# Design review of an antibody Fv against YgiN

The target was quinol monooxygenase YgiN from Pseudomonadota.

Target sequence: MTTLHIVAVLYAKAGHEARLRTRLAELVEPSRQEHGNLRYELLLDDADPRRFVFVEMWENAQSHARHHNEGPHILAFQARDWDAVEKVDVYRLTQIA

Starting Fv: VH: QVQLQESGPGLVKPSETLSLTCTVSGFLIQWFDWHWVRQAPGKGLEWLGVIDYLGDTTYNTPFTSRLTISVDTSKNQFSLKLSSVTAADTAVYYCARGFDRALDHWGQGTLVTVSS VL: EIVLTQSPDFQSVTPKEKVTITCRASQSVGSYLHWYQQKPDQSPKLLIKHASTLESGIPSRFSGSGSGTDFTLTINSLEAEDAATYYCQQSYSGPWTFGQGTKLEIK

All structures and binding effects described here were predicted by computation, and none was measured.

## Heavy CDR-H2 and CDR-H3 at target Arg92 and Leu75

The first mutant carried heavy Asp56Ile (numbering is sequential along each chain). In the starting design, the initial template, this aspartate formed a salt bridge with target Arg92. The substitution was expected to lower affinity and was dropped. The mutant could not be placed reliably on the target, so loss of the charge pair was only a plausible cause.

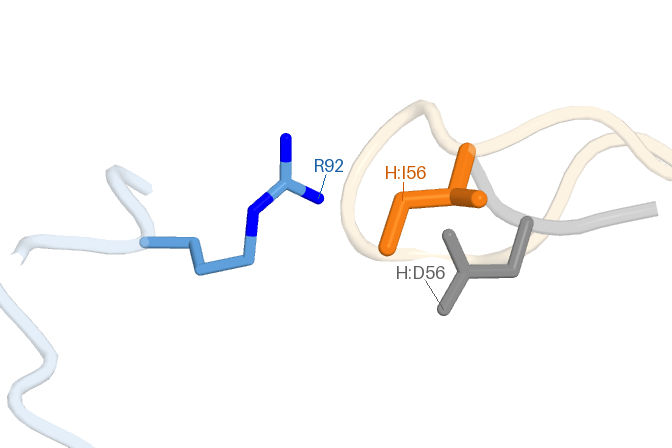
Heavy Asp56Ile beside target Arg92, with the old side chain in gray, the new one in orange and the target in blue. These views use one predicted model apiece and draw its polar contacts as dashes; the description keeps to bonds found in a majority of the models.

Heavy Asp100Thr changed a CDR-H3 residue that rested against target Leu75. The mutant was predicted to bind less favorably than the template, and Asp100 stayed. No dependable structure emerged to explain why.

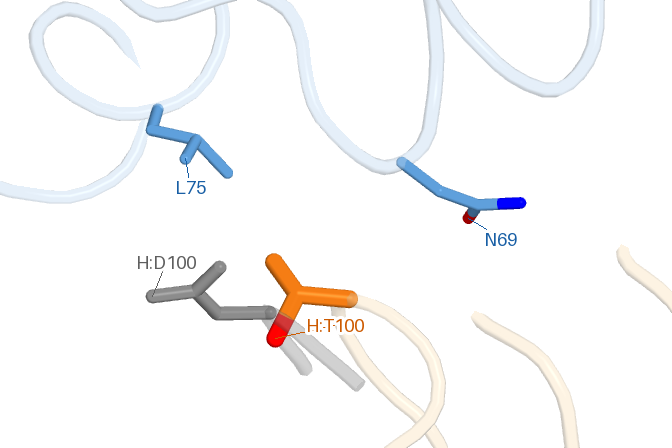
Heavy Asp100Thr with target Asn69 and Leu75.

## The target's Val88 strand and helical Asn69 and Glu70

Heavy Gln30Ile/Gly98Met replaced a glutamine that hydrogen-bonded to the backbone of target Val88 and a glycine with no consistent target contact. Following these substitutions, the modelled complex showed improved binding, and the mutant became the template. Ile30 lay against target Val88 and Val90, while Met98 grazed target Asn69. Isoleucine suits a pair of nonpolar valines, but neither substitution was tested alone, so the gain belonged to the pair.

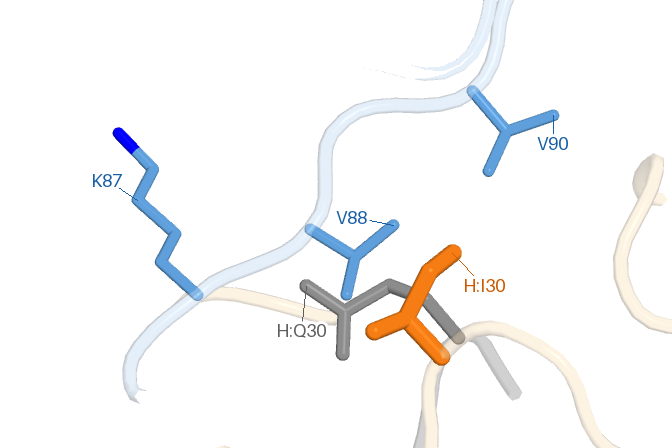
Heavy Gln30Ile with target Lys87, Val88 and Val90.

Heavy Arg101Met exchanged an arginine that lay against target Glu70 and formed a salt bridge with it. This mutant was predicted to bind far more strongly than the template and took its place. Met101 contacted both Asn69 and Glu70 of the target. Burying a charge costs favorable interactions with water, and the salt bridge may not have repaid that cost as well as neutral, flexible packing did.

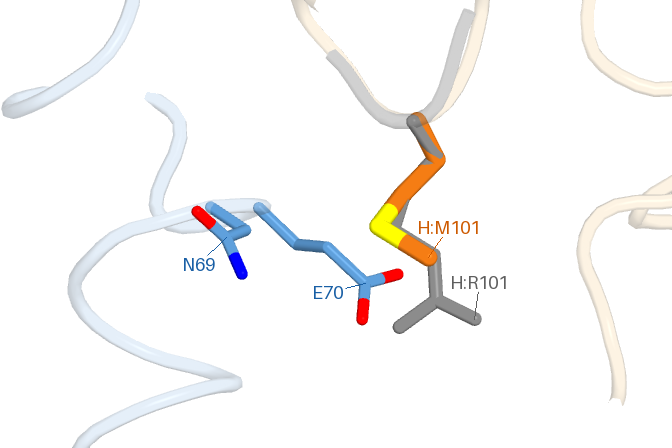
Heavy Arg101Met with target Asn69 and Glu70.

Heavy Ile30Asn put an amide where isoleucine touched target Val88. The computed verdict was essentially unchanged binding, and the template kept Ile30. Asn30 hydrogen-bonded to the Val88 backbone, and nearby contacts shifted. A polar bond to the strand could apparently stand in for nonpolar contact.

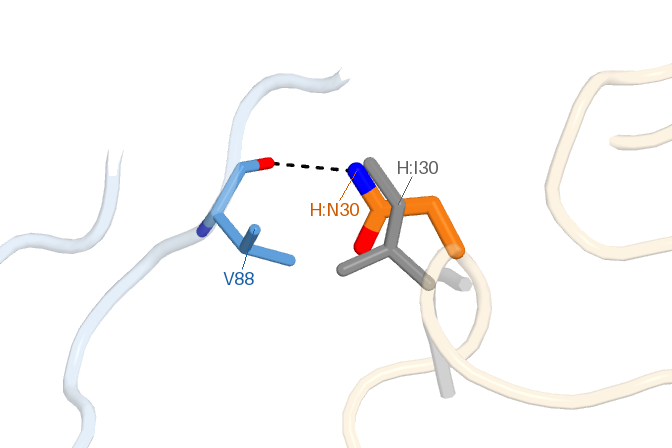
Heavy Ile30Asn beside target Val88.

## Around target Trp82 and neighboring sites

Heavy Leu28Phe/Met101Lys altered two loops. Leu28 had touched target Trp82 and Lys87, with a backbone hydrogen bond to Trp82, and Met101 had touched target Asn69 and Glu70. The mutant showed poorer predicted binding and was set aside. Phe28 spread over target Trp82 and Val85 through Val88 without that hydrogen bond, while Lys101 reached only Glu70. A penalty for positive charge at heavy position 101 would fit the arginine result, although Phe28 could also have been responsible.

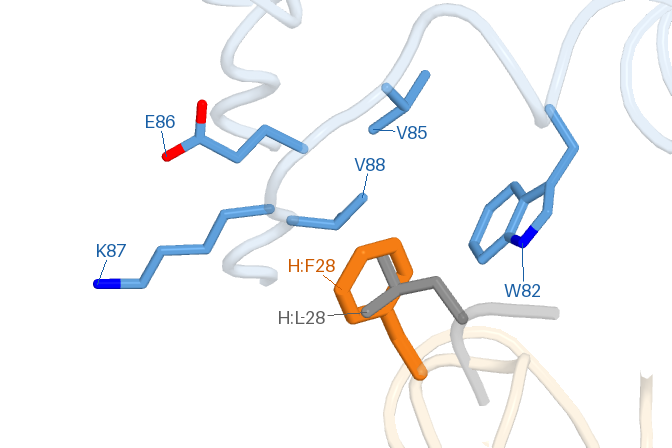
Heavy Leu28Phe with target Trp82 and Val85 through Val88.

Heavy Leu28Trp/Leu54Phe enlarged the same Leu28 along with a CDR-H2 leucine that leaned on target Arg92. The pair was expected to leave affinity roughly intact and was not adopted. Trp28 left target Trp82, contacting Lys87 and Val88 and hydrogen-bonding to the latter's backbone. Phe54 reached target Ile6, His64, Val90 and Arg92. Losses, including heavy Ile30's contact with Val88, may have offset these gains.

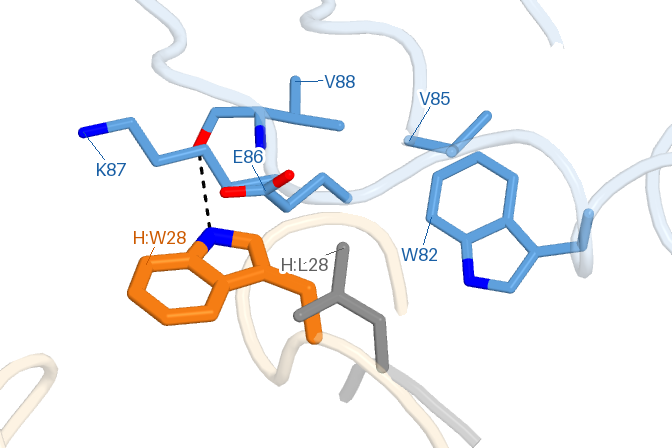
Heavy Leu28Trp with target Trp82 and Val85 through Val88.

Heavy Phe27Trp/light Tyr32Leu involved both chains. The phenylalanine had rested on target Trp82, and the tyrosine had touched and hydrogen-bonded to target Glu70. In simulations, this mutant was predicted to bind far less favorably than the template, and it was discarded. Heavy Trp27 still met Trp82, but light Leu32 made no lasting target contact, and heavy Leu28 lost its backbone hydrogen bond. Removing the tyrosine's bond to Glu70 was a likely contributor, though inseparable from the rearrangement in CDR-H1.

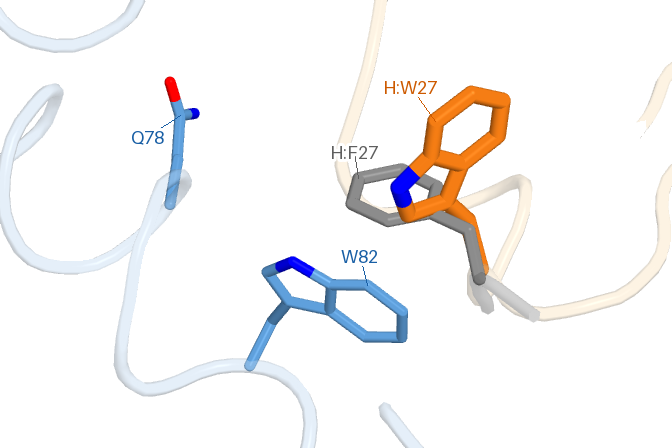
Heavy Phe27Trp with target Gln78 and Trp82.

Heavy Phe32Trp enlarged a ring lying against target Gln78 and Trp82. Following the substitution, the modelled complex showed about the same binding, so Phe32 remained. Trp32 touched the same two residues, suggesting that the smaller ring already covered this helical patch adequately.

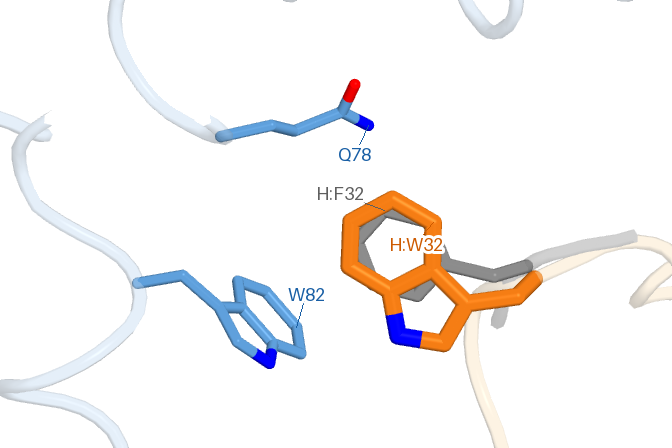
Heavy Phe32Trp with target Gln78 and Trp82.

## Heavy CDR-H2 between target His64 and Arg92

In heavy Tyr53Thr/Met98Asn, the outgoing tyrosine had hydrogen-bonded to target His64 and covered His64, Ala65 and His68, while the methionine had contacted target Asn69. The mutant appeared in the predictions to bind less strongly than the template and was not kept. Thr53 only brushed the two histidines, and Asn98 scarcely reached Asn69. Both replacements were probably too short to sit well against the helix, but their separate costs were unknown.

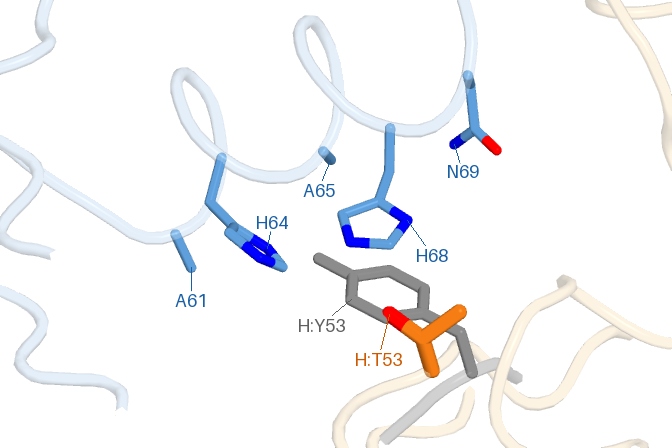
Heavy Tyr53Thr with target Ala61, His64, Ala65, His68 and Asn69.

Heavy Leu54Gln made the side chain resting on target Arg92 polar. The predicted verdict was little change in binding, and Leu54 was retained. Gln54 preserved the contact and added a hydrogen bond to Arg92, which perhaps only compensated for bonds both groups would otherwise make with water.

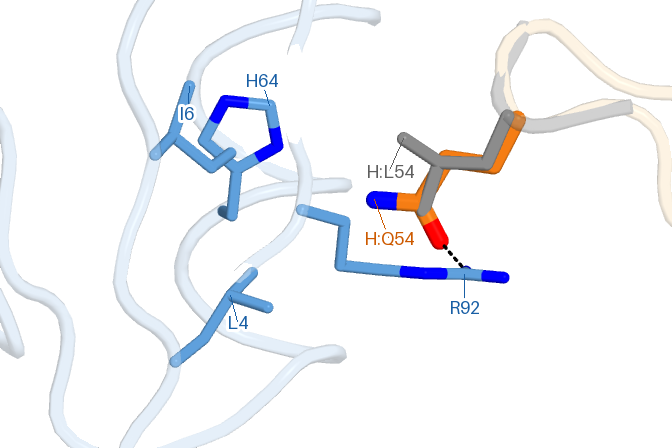
Heavy Leu54Gln with target Leu4, Ile6, His64 and Arg92.

Heavy Asp56Tyr placed an aromatic ring at the salt bridge with target Arg92. This mutant showed poorer computed binding, leaving the template as it was. Tyr56 lay against Arg92, and heavy Leu54 lost its own contact there. Together with the isoleucine result, this suggested that the position needed negative charge more than bulk.

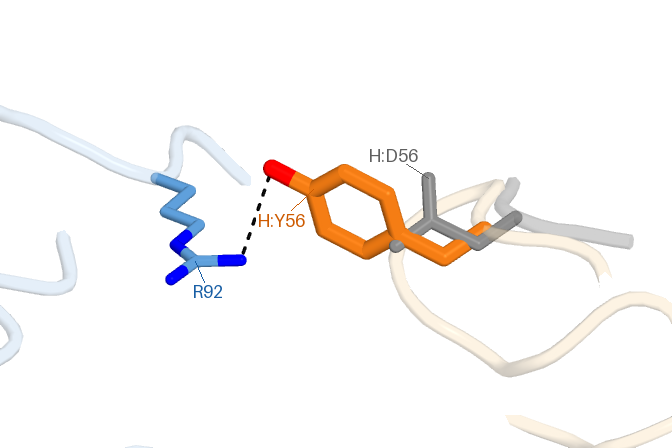
Heavy Asp56Tyr beside target Arg92.

## Heavy CDR-H1 between target His68 and Trp82

Heavy Ile30Gln/Trp31Met changed adjacent residues. Ile30 had touched target Val88, and Trp31 had contacted target His68 and Val90, with a backbone hydrogen bond to His68. The pair was expected to leave affinity about where it was and was not carried forward. Gln30 stayed on Val88, while Met31 moved to target Phe77, Trp82 and Val88 and made a backbone hydrogen bond to Gln78. The new packing may have made up for the old.

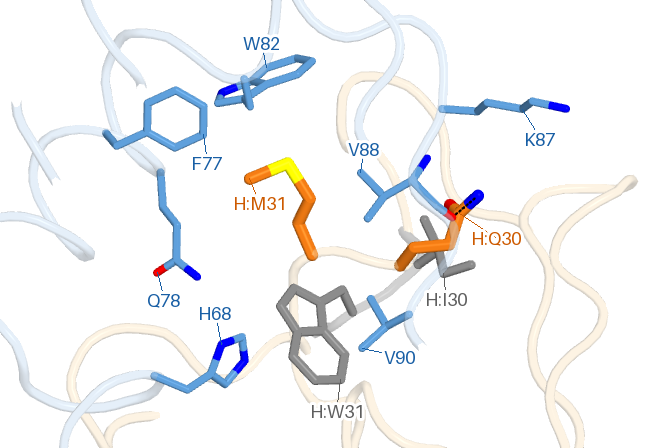
Heavy Ile30Gln/Trp31Met with target His68, Phe77, Gln78, Trp82, Lys87, Val88 and Val90.

Heavy Trp31Ser put a small polar residue in place of the ring on target His68 and Val90. Its computed binding was less favorable than the template's, and it was dropped. Ser31 made backbone hydrogen bonds to target His68 and Gln78 and touched Trp82, but no longer lay against His68 or Val90. Backbone bonds apparently could not replace a substantial side chain here.

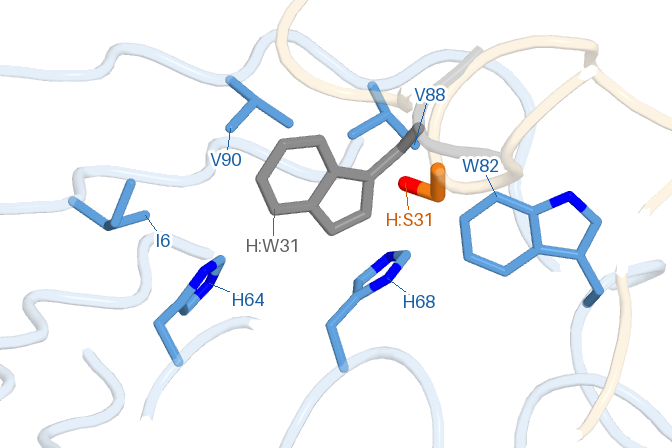
Heavy Trp31Ser with target Ile6, His64, His68, Trp82, Val88 and Val90.

Heavy Trp31Tyr offered target His68 and Val90 a smaller aromatic ring. Following this substitution, the complex showed improved predicted binding, and the mutant became the template. Tyr31 kept both contacts and the backbone hydrogen bond to His68, and also reached target Trp82. It probably fitted this space better than tryptophan while preserving packing that methionine and serine had given up.

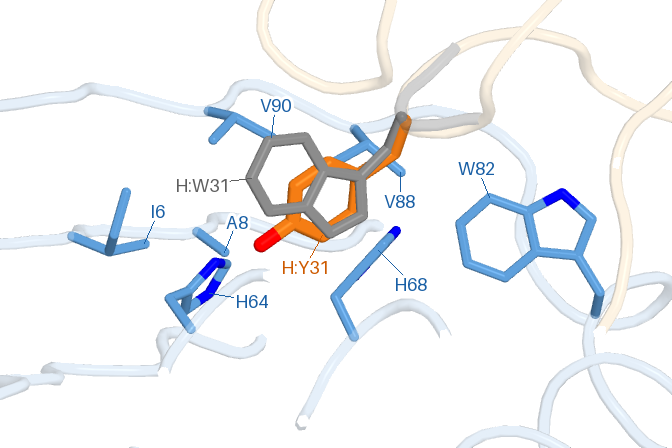
Heavy Trp31Tyr with target Ile6, Ala8, His64, His68, Trp82, Val88 and Val90.

Heavy Leu28Val/Asp33Asn shortened one side chain and neutralized another. Leu28 now touched target Trp82 and Val85 and still made its backbone hydrogen bond to Trp82, whereas Asp33 only skimmed target Asn69. The mutant was predicted to bind far less strongly than the template and was rejected. Its placement on the target was too uncertain for contacts to explain the loss or assign it to either substitution.

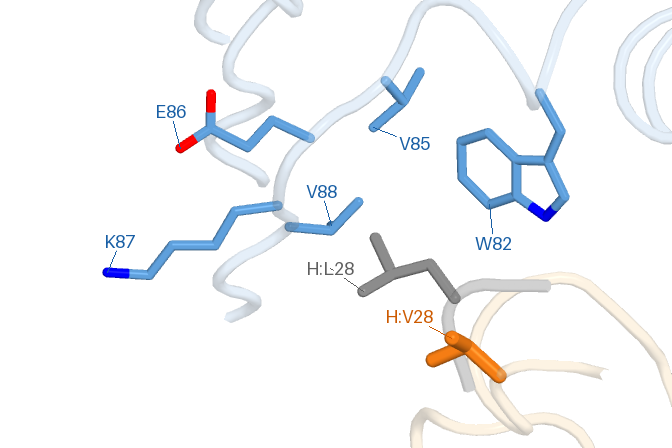
Heavy Leu28Val with target Trp82 and Val85 through Val88.

## The whole interface

The best design of the series carried heavy Gln30Ile/Trp31Tyr/Gly98Met/Arg101Met with an unchanged light chain. Its predicted binding was far better than that of the starting design, and its interface was modelled with confidence.

Final Fv: VH: QVQLQESGPGLVKPSETLSLTCTVSGFLIIYFDWHWVRQAPGKGLEWLGVIDYLGDTTYNTPFTSRLTISVDTSKNQFSLKLSSVTAADTAVYYCARMFDMALDHWGQGTLVTVSS VL: EIVLTQSPDFQSVTPKEKVTITCRASQSVGSYLHWYQQKPDQSPKLLIKHASTLESGIPSRFSGSGSGTDFTLTINSLEAEDAATYYCQQSYSGPWTFGQGTKLEIK

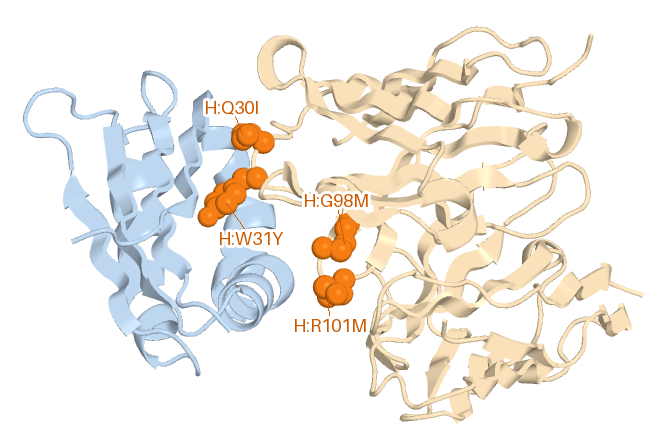
The final complex, with the target in pale blue, the Fv in pale orange and the side chains that differ from the start as orange spheres.

The predictions favored aromatic and nonpolar side chains around target Trp82, supplied by heavy Phe27, Leu28, Tyr31 and Phe32. Tyrosine was the best residue tried at heavy position 31, where it spanned target His68, Trp82 and Val90. Along the target's helical surface, the favored design set heavy Tyr53 against His64 and His68, heavy Met98 against Asn69, and heavy Phe99 and Asp100 against Leu75.

The preferred treatment of charge depended on the site. Target Arg92 was best served by an acidic partner, heavy Asp56, whereas target Glu70 was best served by neutral heavy Met101 alongside a hydrogen bond from light Tyr32. Heavy positions 30 and 54 tolerated amides, and heavy position 32 a larger ring, without predicted benefit.

The predictions argued against replacing heavy Asp56 with uncharged bulk, and against serine at heavy 31, threonine at heavy 100 and arginine at heavy 101. They also disfavored heavy Leu28Phe/Met101Lys and Tyr53Thr/Met98Asn and, most strongly, heavy Leu28Val/Asp33Asn and heavy Phe27Trp/light Tyr32Leu, although those warnings applied only to the pairs as tested.